# Redesigning an antibody Fv against a sigma factor region 4 domain protein

The target is the RNA polymerase sigma factor 70 region 4 type 2 domain-containing protein from Brevundimonas sp.

Target sequence: MTTPKSRPKRRRARSSADVLKAAILRLPTNLRDVFVLHRFGGLTYGEIGSHLGIAPDAAEAAFATALARLARTVRICEE

Starting Fv, numbered sequentially along each chain: VH: QVQLQESGPGLVKPSETLSLTCTVSGFSVTSYPLHWVRQAPGKGLEWLGVIILGGRTFYNTPFTSRLTISVDTSKNQFSLKLSSVTAADTAVYYCARAEGTVIAHWGQGTLVTVSS VL: EIVLTQSPDFQSVTPKEKVTITCRASQSVSKSLHWYQQKPDQSPKLLIKHASQLVSGIPSRFSGSGSGTDFTLTINSLEAEDAATYYCQQNWSSQRTFGQGTKLEIK

Backbone model:
Amino acid sequence: MTTPKSRPKRRRARSSADVLKAAILRLPTNLRDVFVLHRFGGLTYGEIGSHLGIAPDAAEAAFATALARLARTVRICEE
Amino acid sequence: QVQLQESGPGLVKPSETLSLTCTVSGFSVTSYPLHWVRQAPGKGLEWLGVIILGGRTFYNTPFTSRLTISVDTSKNQFSLKLSSVTAADTAVYYCARAEGTVIAHWGQGTLVTVSS
Amino acid sequence: EIVLTQSPDFQSVTPKEKVTITCRASQSVSKSLHWYQQKPDQSPKLLIKHASQLVSGIPSRFSGSGSGTDFTLTINSLEAEDAATYYCQQNWSSQRTFGQGTKLEIK
């Protein structure tokens, strides 16, 4: 077969940081935006809410959901 | 090691602009949220504002018309300008850096007195 | 604006006693409530973040609890060096606010 369907699996050649980066990129856009703004941008939930036009408690819920998904992904890759 | 140091005039005349600079070391001013907080003598802490990644600012509402926070990347500094000062603006001024979203590293503070 | 009201305003305490300081928010701030210690003529120092997370390097006699509108800072065997003013601070909204402070003195 001359047309590979996918690259070699990244997790065998990659650090935990590479696994995390890939998992973040795979998040649904609404969760990814909140996660990136909060974790790496340093924005509070109120600031994220102002930026994205959502309520601060919606931003908090989205961050919690993103974090839970990322934690599961990192744990699976370590196993 | 993270260090922040305020500098600027200790005495400012009423109606003039209070201008302070925070010189930092151990990190880049472009990589963390940076805050100004003040404390009038004998009083509590009052948050003034923050500049976040990308240069966007959020100011405490009473100061919106008078306050500017900015960054000088080439000098690794950030600054505070507060226009039209009165005696009520006499305070110790702190620059500070967040860890994540939480203010965690503080400068030593500098007293600014507004007096004729 | 989210107002944080601390209790008490001041307290005179004996070393080794348990000290409790409360902070009440005018609306829910979830866990976005942080505690600072300020000794005379010094900068504030972060003690507790996110309501209950002890900051690295802070003695384990300090703890925080609460969520929503009601928060507590506890010092579980006061030391002489704990004489200071304590502030709660919320960053749930973009408009950060501090409590008015609680001054602890040693008897």

All structures and effects on binding described here are computed predictions, not measurements.

1. The first swap is heavy-chain Thr101Tyr, in CDR-H3, where the threonine rests against Gly42 and Thr44 in a loop of the target. The modelled interaction gets much weaker, and the starting design remains the parent. The variant cannot be placed on the target with confidence, so there are no new contacts to read. A plausible explanation is that the ring is too large for a spot so close to the target's backbone.

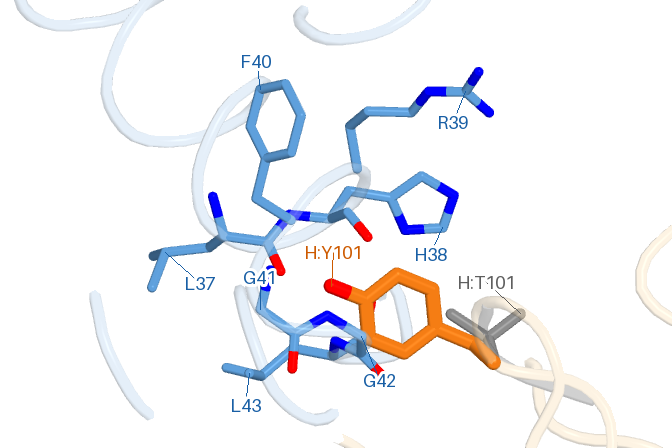
Heavy-chain Thr101Tyr laid onto the parent's pose, with the old side chain gray, the new one orange and target residues Leu37 to Leu43 blue. Throughout, dashed lines are the polar contacts of just the one model drawn; a bond that most other predictions lack is treated as absent in the text.

2. Heavy-chain Leu53Ser replaces a CDR-H2 leucine that lies against the target's Gly41. The modelled interaction is essentially unchanged, and the parent keeps its leucine. Serine makes no lasting contact with the target, which suggests that this bit of packing contributes little.

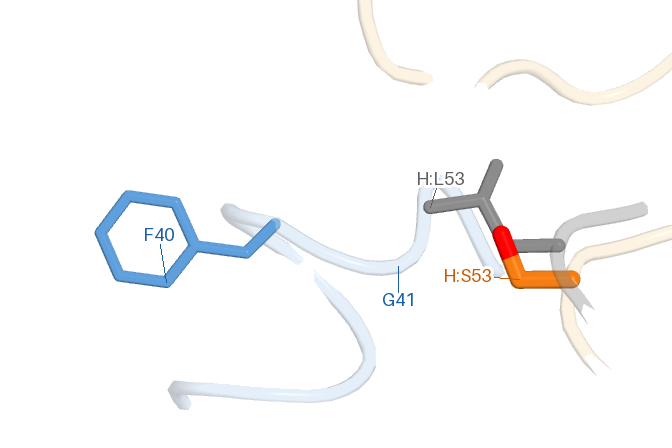
Heavy-chain Leu53Ser beside target Phe40 and Gly41.

3. Also in CDR-H2, heavy-chain Arg56Lys changes a residue that hydrogen-bonds to the target's His51. The swap leaves the modelled interaction about where it was and is not adopted. Lysine preserves the positive charge but finds no steady partner, so the bond to the histidine looks dispensable.

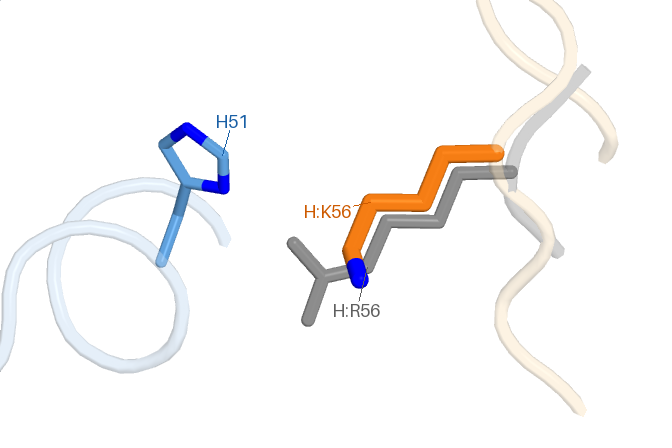
Heavy-chain Arg56Lys with target His51.

4. Heavy-chain Thr101Val returns to the threonine that sits on the target's Gly42 and Thr44. There is no appreciable change in the modelled interaction, and threonine stays. Valine covers the same residues and also reaches the target's His38. The two side chains are nearly the same shape, so fit probably matters more here than the hydroxyl does.

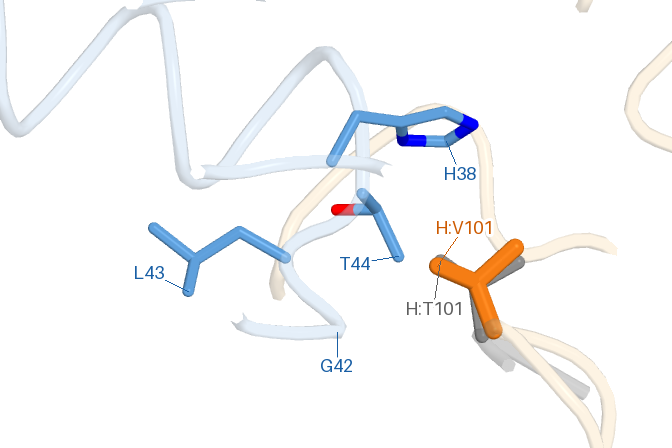
Heavy-chain Thr101Val among target His38, Gly42, Leu43 and Thr44.

5. Heavy-chain Ala98Arg puts a long, basic side chain at a CDR-H3 position where alanine has no consistent contact with the target. The modelled interaction gets stronger, and this variant becomes the parent. The arginine hydrogen-bonds to the backbone of the target's Gly42 and forms a salt bridge with its Glu47. Heavy-chain Arg56 and Phe58 also settle against the target's Ser50. The gain likely comes from arginine's reach and its several hydrogen-bond donors, which let it hold the loop and the adjoining helix at once.

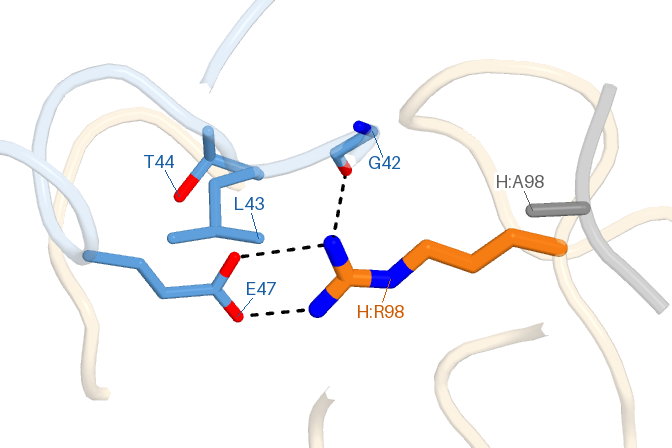
Heavy-chain Ala98Arg with target Gly42, Leu43, Thr44 and Glu47.

6. In CDR-L3, light-chain Arg96Tyr replaces an arginine that has its own salt bridge to the target's Glu47. This strengthens the modelled interaction, and the tyrosine joins heavy-chain Arg98 in the new parent. It meets the same glutamate through a neutral hydrogen bond. With the heavy chain now supplying a counter-charge, a second arginine nearby may have cost more in repulsion and lost hydration than it returned.

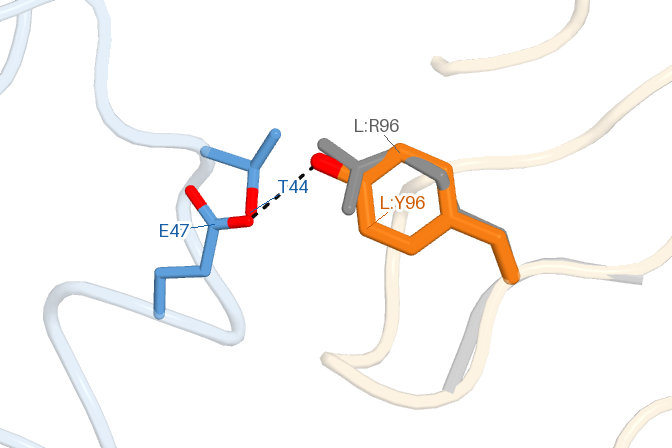
Light-chain Arg96Tyr next to target Thr44 and Glu47.

7. Heavy-chain Arg98Ser shortens the side chain that links the target's Gly42 backbone and Glu47. The result is a far weaker modelled interaction, so the parent stands. No reliable pose emerges for the variant. Serine can form hydrogen bonds, but it is uncharged and presumably much too short to span those partners.

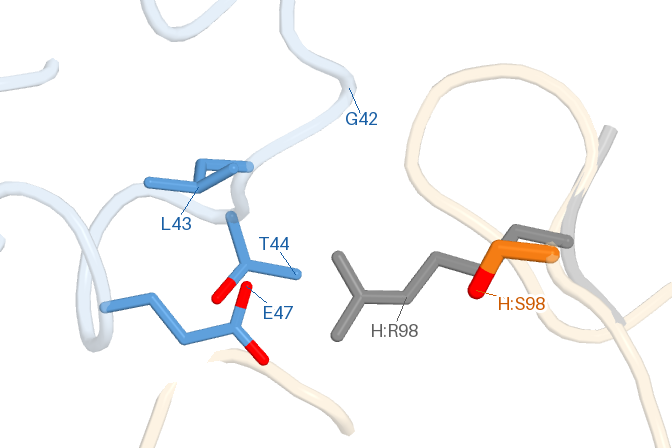
Heavy-chain Arg98Ser laid onto the parent's pose, with target Gly42, Leu43, Thr44 and Glu47.

8. The next round is heavy-chain Phe58His, at a CDR-H2 ring that leans on the target's Glu47 and Ser50. The modelled interaction holds roughly level, and phenylalanine is retained. Histidine only grazes those residues, while heavy-chain Arg56 leaves the target's Ser50 to lie against its His51 and hydrogen-bond to it. That rearrangement may offset the looser packing, or the packing may be worth little to begin with.

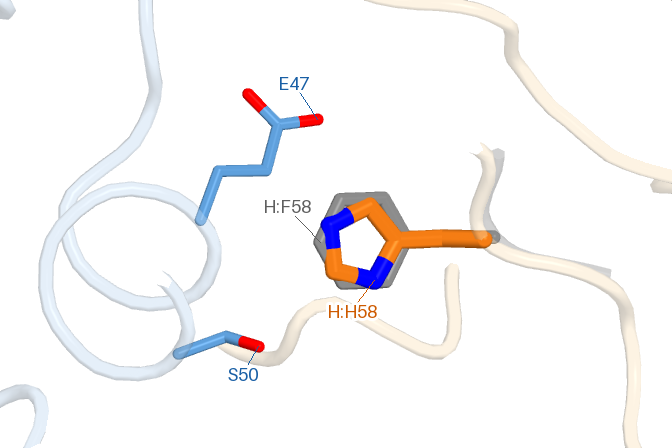
Heavy-chain Phe58His with target Glu47 and Ser50.

9. Heavy-chain Pro33Asp alters CDR-H1, where the parent's proline just brushes the target's Gly41 and Gly42. The modelled interaction weakens sharply, and the swap is dropped. Without a trustworthy pose, the cause is uncertain. Aspartate would bring a negative charge near the target's Glu47 and might compete for heavy-chain Arg98, and losing proline could also loosen the CDR.

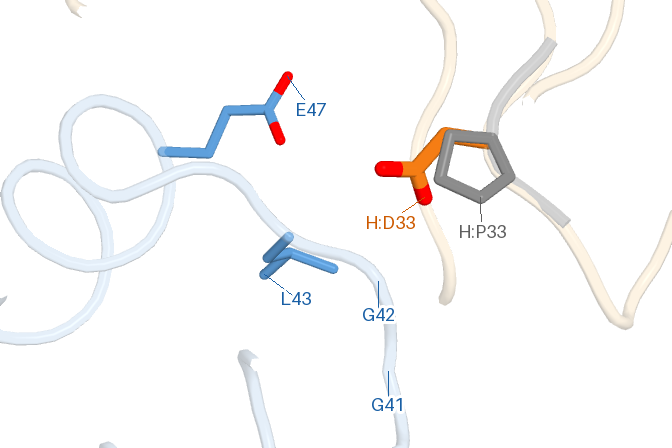
Heavy-chain Pro33Asp laid onto the parent's pose, with target Gly41, Gly42, Leu43 and Glu47.

10. Light-chain Trp92Lys replaces a CDR-L3 tryptophan that spreads across the target's Tyr45, Pro56, Asp57 and Glu60, with a backbone-to-backbone hydrogen bond to its Gly46. The modelled interaction comes out much weaker, and tryptophan stays. Lysine keeps the backbone bond and makes salt bridges to both acidic residues, but the broad packing is gone. Charge pairs, which must compete with water, apparently cannot replace the flat indole surface on this patch.

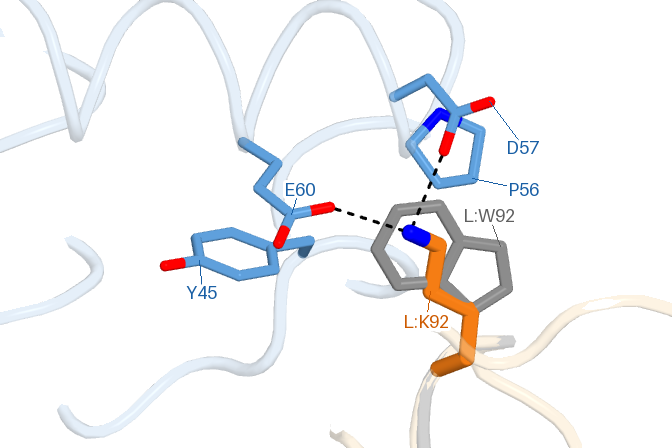
Light-chain Trp92Lys with target Tyr45, Pro56, Asp57 and Glu60.

11. Heavy-chain Thr101Ala trims the CDR-H3 threonine, which in the current parent rests on the target's Gly42. A weaker modelled interaction follows, and the parent is unchanged. Alanine makes only glancing contact with the target's His38, Gly42, Leu43 and Thr44. Taken with tyrosine and valine, this points to a space that a small branched residue fills, alanine underfills and a ring overfills.

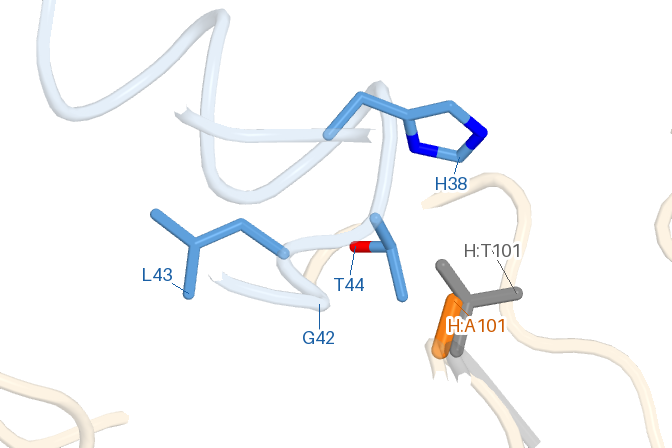
Heavy-chain Thr101Ala among target His38, Gly42, Leu43 and Thr44.

12. Heavy-chain Ile52Arg introduces a charge where a CDR-H2 isoleucine nestles against the target's Leu43. The modelled interaction loses a great deal of strength, so isoleucine is kept. Arginine gives up the leucine and merely skims the target's Glu47. Heavy-chain Arg56 and Phe58 lose their packing on the target's helix too, although light-chain Ser94 gains a hydrogen bond to the target's Gly46 backbone. A long, charged residue at this hydrophobic contact seems to unsettle much of CDR-H2.

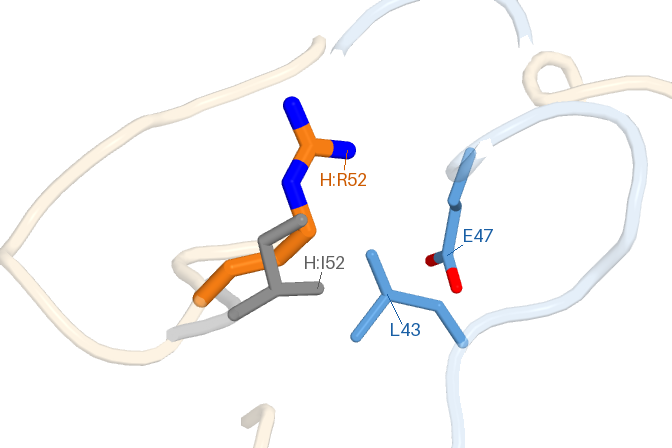
Heavy-chain Ile52Arg with target Leu43 and Glu47.

13. In CDR-L1, light-chain Ser30Val changes a serine that hydrogen-bonds to the target's Glu60. The modelled interaction gets weaker, and the swap is not carried forward. Valine hardly reaches the glutamate and has no side-chain donor to offer it, so the lost hydrogen bond is the likely cost.

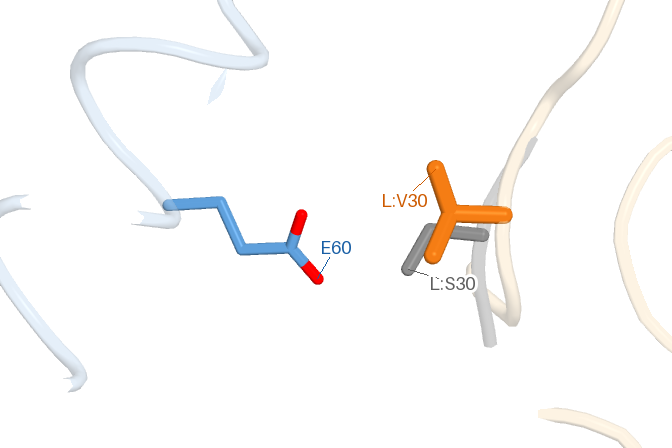
Light-chain Ser30Val beside target Glu60.

14. Light-chain Ser30Met puts a longer, flexible side chain in place of that same partner of the target's Glu60. This time the modelled interaction is far weaker than the parent's, and serine again stays. Methionine makes only faint contact with the glutamate, while light-chain Ser94 picks up packing against the target's Glu47. Extra nonpolar bulk beside a carboxylate may compound the loss of the hydrogen bond.

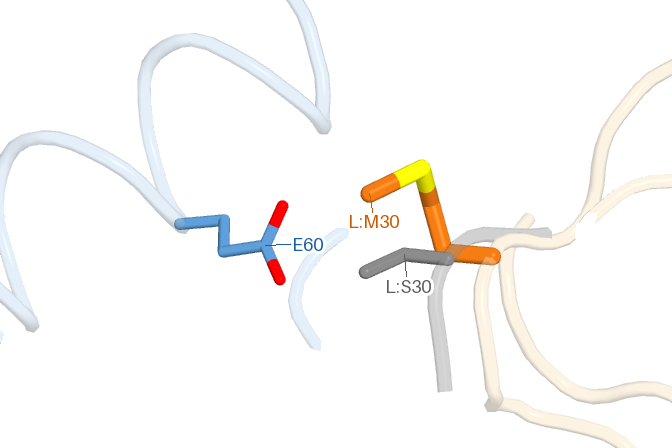
Light-chain Ser30Met beside target Glu60.

15. Heavy-chain Arg98Leu substitutes a hydrophobic residue for the arginine that engages the target's Gly42 backbone and Glu47. The modelled interaction becomes much weaker, leaving arginine in the parent. As with serine, the variant has no dependable placement. Since neither a small polar residue nor a larger greasy one will do, the position probably needs arginine's combination of length, charge and hydrogen bonding.

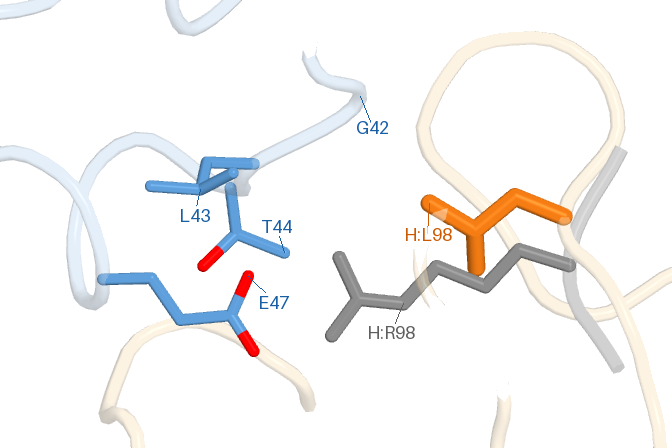
Heavy-chain Arg98Leu laid onto the parent's pose, with target Gly42, Leu43, Thr44 and Glu47.

16. Light-chain Tyr96Gln exchanges the CDR-L3 tyrosine, hydrogen-bonded to the target's Glu47, for a smaller amide. The modelled interaction grows stronger, and glutamine passes into the new parent. It only lightly touches the target's Thr44 and Glu47, so the contacts do not explain the gain. One possibility, consistent with glutamine over tyrosine over arginine, is that a neutral, less bulky neighbor makes it easier for heavy-chain Arg98 to pair with the glutamate.

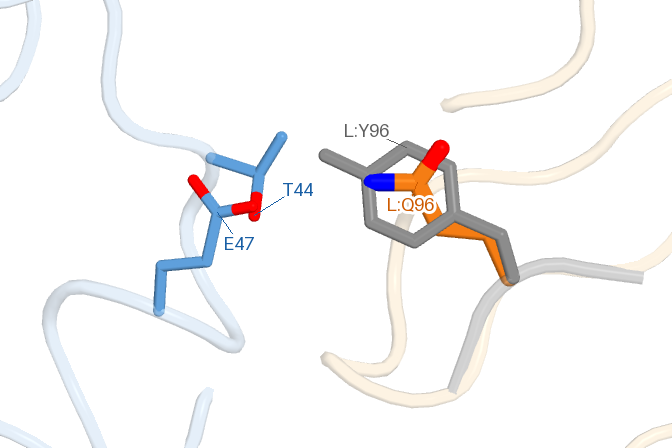
Light-chain Tyr96Gln next to target Thr44 and Glu47.

17. Light-chain Ser30Tyr places an aromatic ring where serine donates its hydrogen bond to the target's Glu60. The modelled interaction weakens greatly, and the parent is retained. Tyrosine passes close to the target's Asp57 and Glu60 without recreating the bond, presumably because its hydroxyl sits too far out. Valine, methionine and tyrosine all lose this bond, and the longer side chains fare worst.

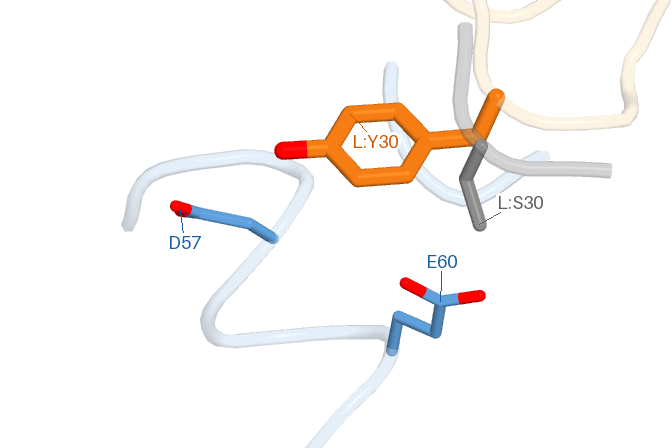
Light-chain Ser30Tyr with target Asp57 and Glu60.

The best design is the parent from round 16, which carries heavy-chain Ala98Arg and light-chain Arg96Gln, the latter reached by way of tyrosine. Its modelled interaction is much stronger than that of the starting Fv, though the interface is predicted with only moderate confidence.

Final Fv: VH: QVQLQESGPGLVKPSETLSLTCTVSGFSVTSYPLHWVRQAPGKGLEWLGVIILGGRTFYNTPFTSRLTISVDTSKNQFSLKLSSVTAADTAVYYCARREGTVIAHWGQGTLVTVSS VL: EIVLTQSPDFQSVTPKEKVTITCRASQSVSKSLHWYQQKPDQSPKLLIKHASQLVSGIPSRFSGSGSGTDFTLTINSLEAEDAATYYCQQNWSSQQTFGQGTKLEIK

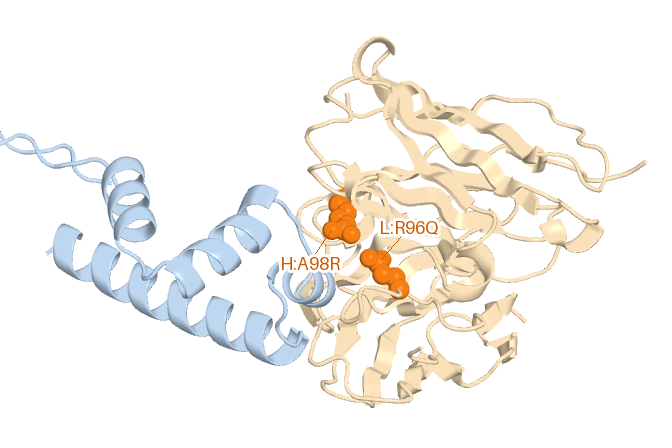
The whole final complex, with the target pale blue, the Fv pale orange, and heavy-chain Arg98 and light-chain Gln96 as orange spheres.

The predictions favor a binder that grips the target's Gly42 to Thr44 loop together with the helical surface beside it. Central to that grip is an arginine at heavy-chain 98, reaching both the target's Gly42 backbone and its Glu47. With that arginine present, light-chain 96 does better neutral, and glutamine is the best of the residues tried.

Around this center, the predictions favor a broad aromatic face at light-chain Trp92, over the target's Tyr45, Pro56, Asp57 and Glu60, and a short hydrogen-bond donor at light-chain Ser30 for that same Glu60. They also favor hydrophobic heavy-chain Ile52 against the target's Leu43, and a small branched residue, threonine or valine, at heavy-chain 101. Heavy-chain 53, 56 and 58 look more forgiving, although each saw only one swap.

The changes to avoid, by these predictions, are a ring or an alanine at heavy-chain 101, serine or leucine at heavy-chain 98, aspartate in place of heavy-chain Pro33, and nonpolar or bulky residues at light-chain 30. So is trading the packing at heavy-chain 52 or light-chain 92 for a positive charge: even beside the target's acidic residues, more salt bridges need not mean a stronger modelled interaction.